# Substitutions in a nanobody against ribosome-binding factor A

The target was ribosome-binding factor A from Gemmatimonadota: MRAPRRRPDQVGETIRQVIADLLLTELRDPRIGFATVTGVLVTPDLSVATVRVSVMGTEEERAQALEGLSSAAGFLRGRVGRALTARIVPELRFELDRGLEHAARINQILSELRPPEPEAPAGDEATEGNPGEPAS

The starting nanobody, numbered sequentially rather than by an antibody scheme, was: QVQLVESGGGLVQAGGSLRLSCAASGFTSSISQMAWFRRAPGKEREFVAAIYLRSGITFYTDSVKGRFTISRDHAKNTVSLQMNSLRPEDTAVYYCATVDQSTLEYYWGQGTRVTVSA

Backbone model:
């Protein structure tokens, strides 16, 4: 009989929760920026966990955030190990998730196409906020 | 229900200052970070500053470092952006933003317009 083992998806969700909380409360590396953990995918053998992170910013700021998170990987893995109470703790890898940022950008564009303008007639050429809705 | 409302925008001369505020309401317990973004006419929205509310750590885009300061007022559930030494290139609509950690949804305010004249 084998010892009890956890499913990759259950391990992934535990890792996501632990890392998301640590990101928001304990990681102080100034490179991290406006970052959100969006998911974790764990290999079937539980050897690697890929942590997906959304970072709002320039590409340079996104790269810096990955460097900061990667430099903290050992610390984060230790905390993950305590939460899993498992003999095997996945190695942590970080990658960008652009899906959350993309959805946020679309929602922002849509909200800017909605009324109400507080300002009466603009004296000169109106900026973007025009009614031309390109989406669909 | 969940709402972010910006205020404090206006017209100011180059070299002047403005203080933007973002009031959050309808959030229960999932606000952990807040940020300011801006959108100049004809350009993409860009990151300006962020604060992690529990740790107090702040982040700034390079072009505003030393001139802008993001801060939190716990008593009023408000995040502020103090903007000093304003330049014409700071002209934009400024948006407050947050992300709900449980749903992974972004929330945006309607924006407040800042115009810096030469």
């Amino acid at each position: 009989m084998r010892a009890p083992r956890r499913r990759p998806d259950q391990v992934g969700e535990t890792i996501r929760q632990v890392i998301a909380d640590l990101l928001l409360t304990e990681l102080r590396d100034p490179r991290i920026g406006f970052a959100t953990v969006t998911g974790v995918l764990v290999t079937p053998d539980l050897s690697v966990a890929t942590v997906r992170v959304s970072v709002m910013g320039t590409e340079e700021e996104r790269a810096q955030a990955l460097e900061g998170l990667s430099s903290a990987a050992g610390f984060l893995r230790g905390r993950v190990g305590r939460a899993l109470t498992a003999r095997i703790v996945p190695e942590l890898r970080f990658e960008l998730d652009r899906g959350l940022e993309h959805a946020a950008r679309i929602n922002q564009i849509l909200s800017e196409l909605r009324p109400p303008e507080p300002e009466a007639p603009a004296g000169d050429e109106a900026t973007e906020g025009n009614p031309g809705e390109p989406a669909s | 229900q969940v709402q972010l409302v910006e205020s404090g925008g206006g017209l100011v001369q180059a070299g002047g200052s403005l203080r933007l505020s973002c009031a959050a309401s309808g959030f229960t317990s999932s606000i952990s970070q807040m940020a300011w973004f801006r959108r100049a006419p004809g350009k993409e929205r860009e990151f300006v500053a962020a604060i992690y509310l529990r740790s107090g750590i702040t982040f700034y885009t390079d072009s505003v470092k030393g001139r802008f300061t993001i801060s939190r007022d716990h008593a009023k559930n408000t995040v502020s952006l103090q903007m000093n030494s304003l330049r014409p290139e700071d002209t934009a609509v400024y948006y407050c933003a947050t992300v709900d950690q449980s749903t992974l949804e972004y929330y945006w305010g309607q924006g407040t317009r800042v115009t810096v004249s030469a």

Every structure and every effect on binding described here was computed, not measured.

## Round 1: Y to T at position 52

The binder's Y52, in CDR2, lay against target L23, L24 and G33 and hydrogen-bonded to the backbone of G33 and A35. With threonine there, predicted affinity increased, and this variant became the parent sequence.

T52 kept the contact with target L24. The nanobody shifted, bringing its F47 onto target G33 and breaking its R39 salt bridge to target E112. Removing the bulky ring may have let it settle better.

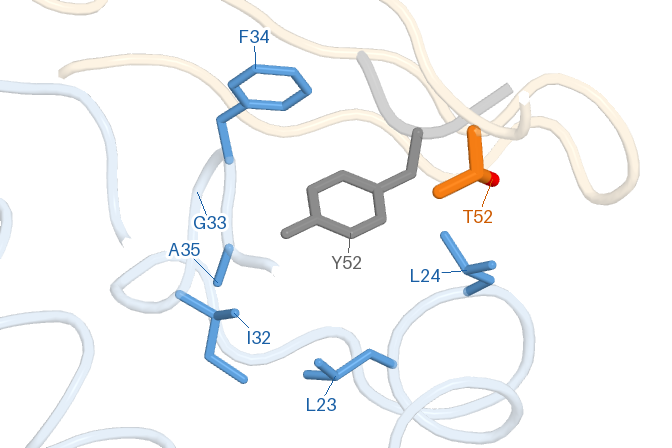
Y to T at position 52 near target L23, L24 and G33, with the old side chain gray, the new one orange and the target blue. Here and below, any dashes link polar atoms that lie close in one sampled model; the text goes by what most predictions agree on, which may be fewer bonds.

## Round 2: I to E at position 57

Further along CDR2, I57 rested on target T25 and R28. Glutamate was predicted to weaken binding greatly, and the parent sequence stayed.

No reliable pose emerged. Glutamate might have paired with R28, but nonpolar contact apparently mattered more.

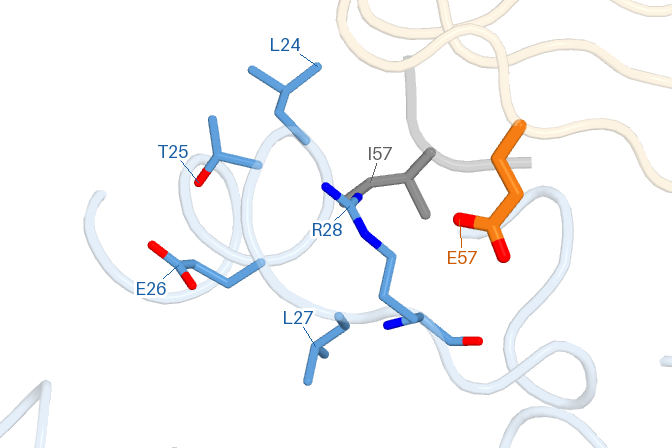
I to E at position 57, beside target T25, E26 and R28.

## Round 3: I to V at position 57 and A to L at position 97

This round shortened the binder's I57, which touched target T25 and R28, and enlarged A97 in CDR3, which only grazed target F34. Predicted affinity fell sharply, so both substitutions were dropped.

In a shifted pose, V57 kept only target R28, while L97 reached target F34 and M56. Either the lost contact or crowding near F34 could have been responsible.

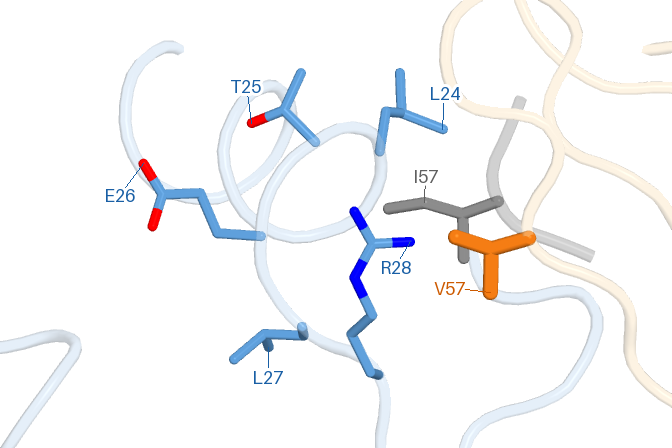
I to V at position 57, with target T25 and R28.

## Round 4: A to K at position 35 and F to W at position 59

The binder's A35, in CDR1, sat against target F34, and its F59, in CDR2, against target R28 and G33. The pair was expected to hurt badly and was discarded.

The complex could not be modelled with confidence. Burying a charge against F34 seemed a likely cost, though the larger ring may also have interfered.

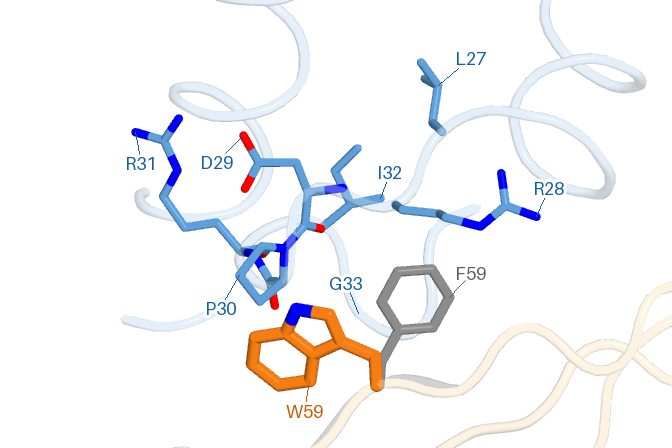
F to W at position 59, laid onto the parent's pose near target R28, P30 and G33.

## Round 5: I to Q at position 57

Next, glutamine replaced the isoleucine that leaned on target T25 and R28. A large decrease in predicted affinity left the parent sequence in place.

Again there was no dependable pose. Since glutamine is neutral, polarity or shape probably mattered here more than charge alone.

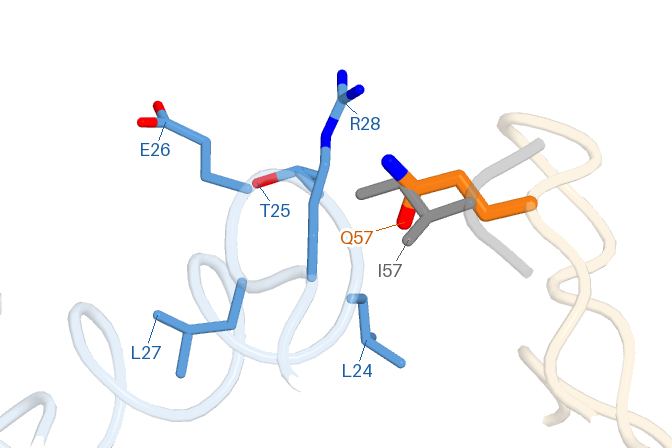
I to Q at position 57, alongside target L24 through R28.

## Round 6: Q to F at position 33

In CDR1, Q33 touched target L24 and F34 and hydrogen-bonded to the backbone of target A35. Phenylalanine was predicted to weaken binding severely, and glutamine stayed.

The nanobody's placement became uncertain. Despite the hydrophobic neighbours, this site likely needed a slimmer side chain able to bond to the backbone.

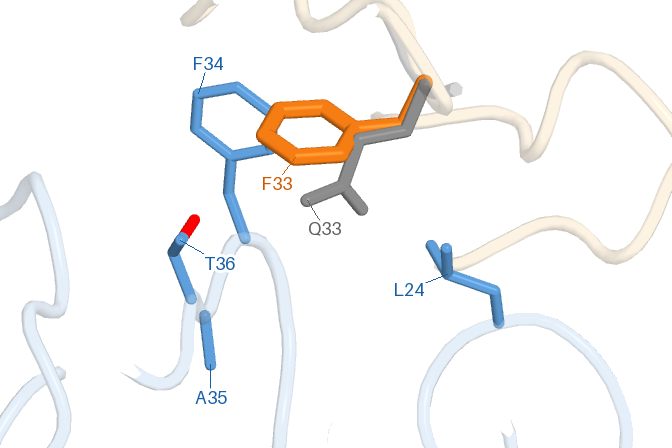
Q to F at position 33, overlaid on the parent's pose by target L24, F34 and A35.

## Round 7: S to G at position 32 and L to F at position 104

The binder's S32, in CDR1, contacted target L24, and its L104, in CDR3, contacted target T38. Together the substitutions were expected to help, and both entered the parent sequence.

G32 hardly reached target L24, but F104 spread across target R16, T38 and L100. The pose moved, restoring the binder's R39 salt bridge and bringing its F59 onto target P30. The broader ring or a more flexible CDR1 could explain the gain; neither was tested alone.

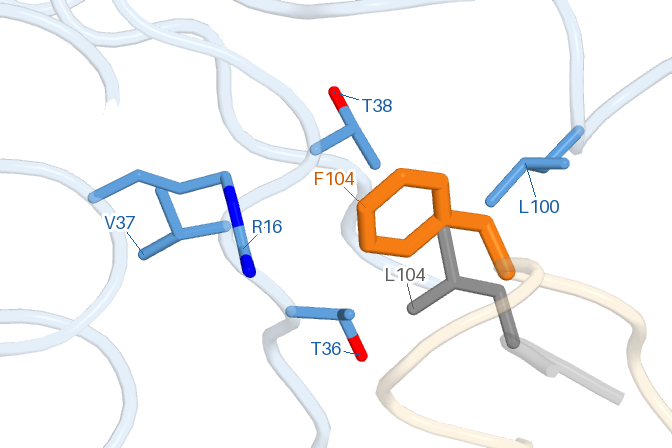
L to F at position 104, among target R16, T38 and L100.

## Round 8: T to F at position 52

In the parent sequence, T52 touched target L24 and hydrogen-bonded to its backbone. Predicted affinity dropped steeply with phenylalanine, which was not kept.

F52 met target L23 and L24 without a hydrogen bond, and the binder's E44 and F47 lost their contacts. Nonpolar surface seemingly could not replace that bond.

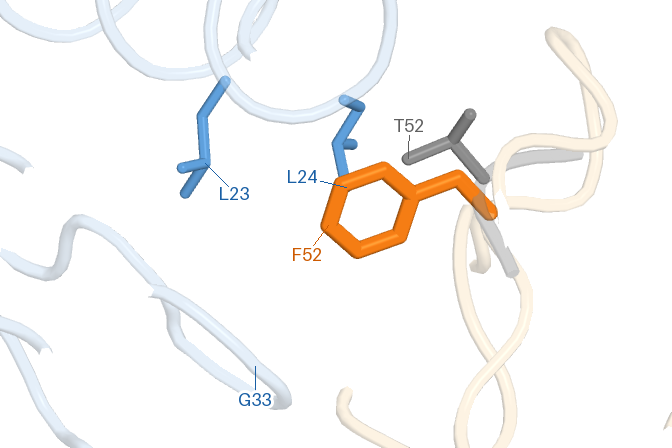
T to F at position 52, near target L23, L24 and G33.

## Round 9: T to I at position 52

The same threonine, bonded to the backbone of target L24, was exchanged for the similarly branched isoleucine. This too was expected to hurt greatly, so threonine remained.

I52 still touched target L24 but made no hydrogen bond, and the binder's Q33 slipped off L24. That strengthened the case for a polar group here.

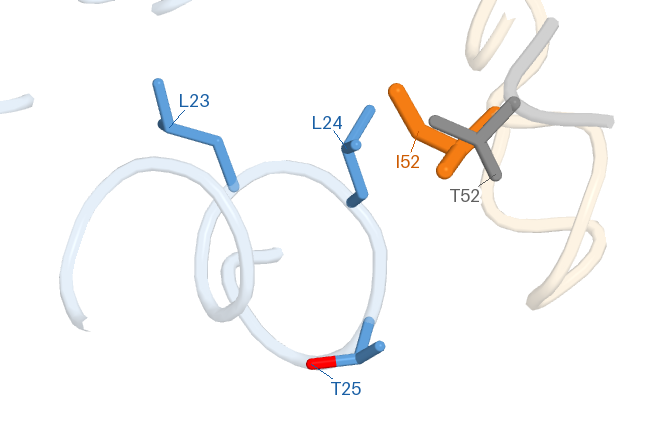
T to I at position 52, with target L23, L24 and T25.

## Round 10: T to R at position 52

Arginine was then tried in place of T52 and its bond to target L24. It was predicted to strengthen binding and joined the parent sequence.

R52 lay along target L24 and hydrogen-bonded to the backbone of target L23 and G33. As the pose adjusted, the binder's Q33 regained its bond to target A35, and its S55 took over target T25 from I57. Arginine probably suited the site because its flexible stem could cover leucine while its tip reached backbone carbonyls.

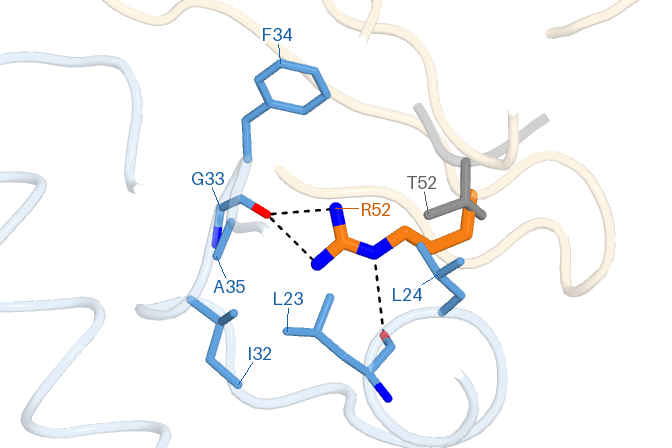
T to R at position 52, beside target L23, L24 and G33.

## Round 11: S to L at position 55

S55, in CDR2, hydrogen-bonded to the backbone of target L24 and touched T25. Leucine decreased predicted affinity and was set aside.

L55 kept target T25 but not the bond, and a shift pulled the binder's I57 off target E26. The missing bond or the added bulk might have been the cause.

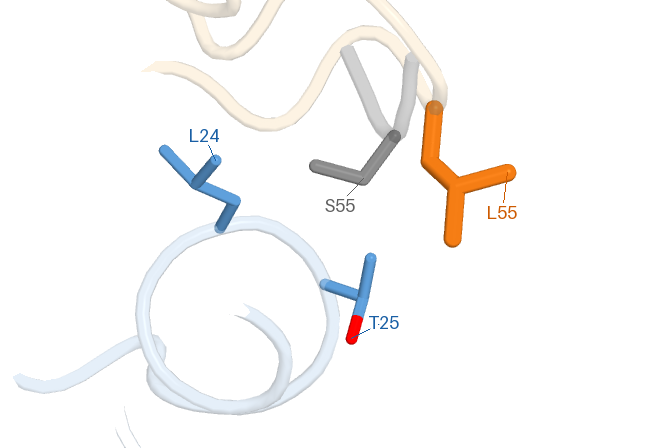
S to L at position 55, next to target L24 and T25.

## Round 12: A to I at position 35 and R to N at position 54

The binder's A35 faced target F34, while its R54, in CDR2, formed a salt bridge with target D21. Binding was predicted to become far weaker, and neither substitution was retained.

No trustworthy structure resulted. Crowding at F34 and loss of the charge pair were both plausible, and could not be separated.

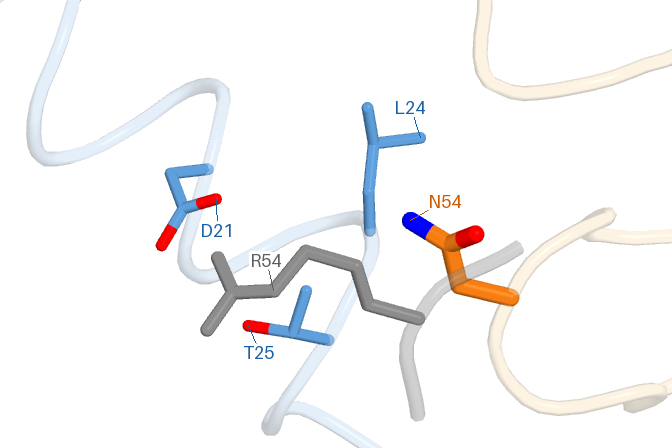
R to N at position 54, near target D21, L24 and T25.

## Round 13: E to D at position 105

E105, in CDR3, had no lasting contact with the target. Aspartate left predicted affinity about level, and the parent sequence stood.

D105 found no steady partner either, which probably explained the result, although the pose shifted and the binder's Q33 gained a hydrogen bond to target T36.

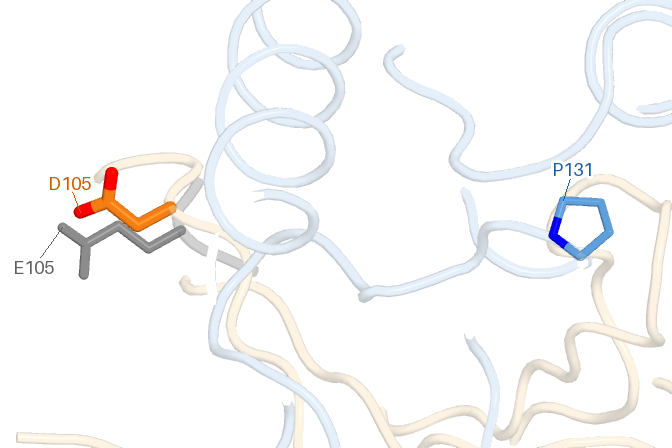
E to D at position 105, with target P131.

## Round 14: S to V at position 55

Valine replaced the serine that touched target T25 and bonded to the backbone of L24. It was expected neither to help nor to hurt, so serine stayed.

V55 held target T25 in a shifted pose, without the hydrogen bond. That bond therefore looked dispensable, and leucine's size or shape the likelier problem earlier.

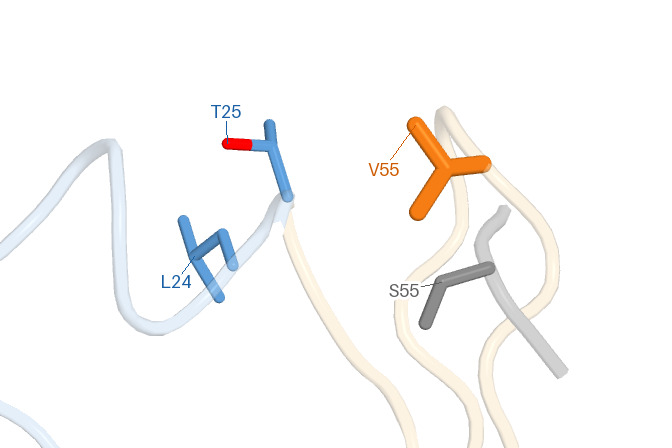
S to V at position 55, by target L24 and T25.

## Round 15: F to Y at position 104

The binder's F104 now rested on target T38 and L100. Adding a hydroxyl made little difference to predicted binding, and phenylalanine was kept.

Y104 traded target L100 for T36, and the binder's R39 lost its salt bridge as the pose moved. Either ring apparently served against T38.

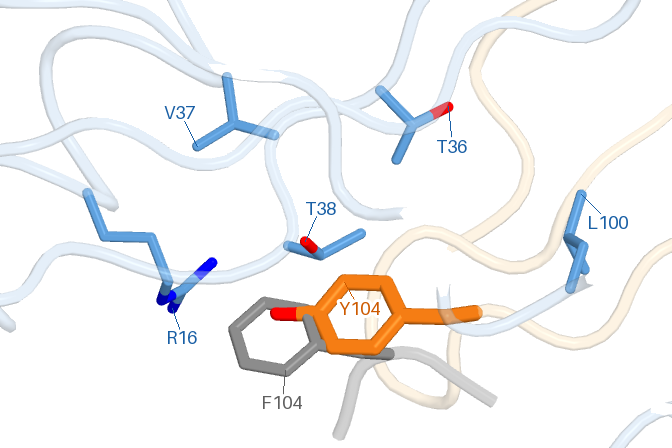
F to Y at position 104, among target T36, T38 and L100.

## Round 16: Y to M at position 107

Y107, in CDR3, made no consistent contact with the target. Predicted affinity was essentially unchanged with methionine, which was not adopted.

M107 also stayed unengaged, suggesting a tolerant position. The bond from binder Q33 to target T36 appeared again without evident benefit.

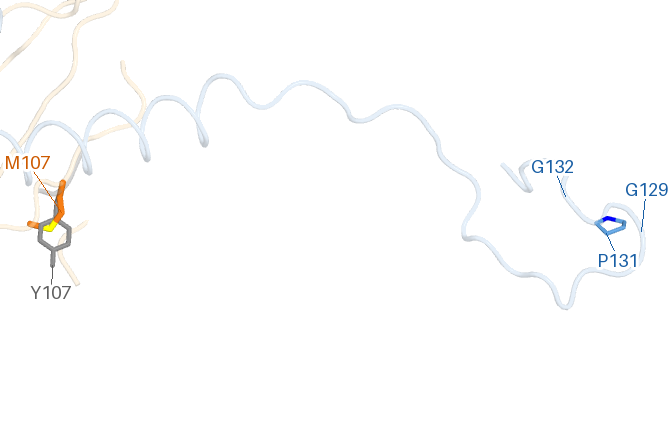
Y to M at position 107, near target G129, P131 and G132.

## The final design and what the predictions favored

The best design came from round 10 and carried S to G at position 32, Y to R at position 52 and L to F at position 104. Its interface was modelled with confidence, and its predicted affinity was far above that of the start.

Its sequence was: QVQLVESGGGLVQAGGSLRLSCAASGFTSSIGQMAWFRRAPGKEREFVAAIRLRSGITFYTDSVKGRFTISRDHAKNTVSLQMNSLRPEDTAVYYCATVDQSTFEYYWGQGTRVTVSA

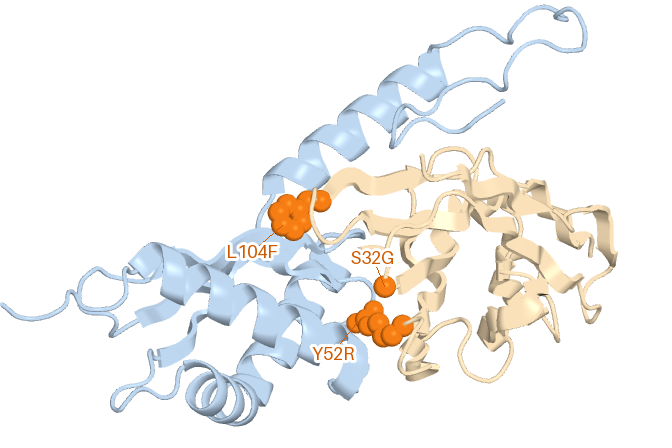
The final complex, with the target pale blue, the binder pale orange and the side chains that differ from the start as orange spheres.

The predictions favored a binder that surrounded target F34 and M56 with nonpolar side chains, here A35, F37, F47, A50, V99, Y106 and W108. An aromatic ring at binder position 104 suited target T38, although its gain came together with glycine at 32.

They also favored hydrogen bonds to the target's exposed backbone, from glutamine at binder position 33 and arginine at 52. Purely nonpolar replacements at either were strongly disfavored. Position 57 showed the reverse, preferring isoleucine to polar side chains beside target R28, while position 55 accepted serine or valine more readily than leucine.

Keeping the binder's A35 and A97 small, its F59 unchanged and its R54 paired with target D21 looked safest, though these were changed only in double substitutions. Positions 105 and 107, outside the steady interface, offered no predicted gain.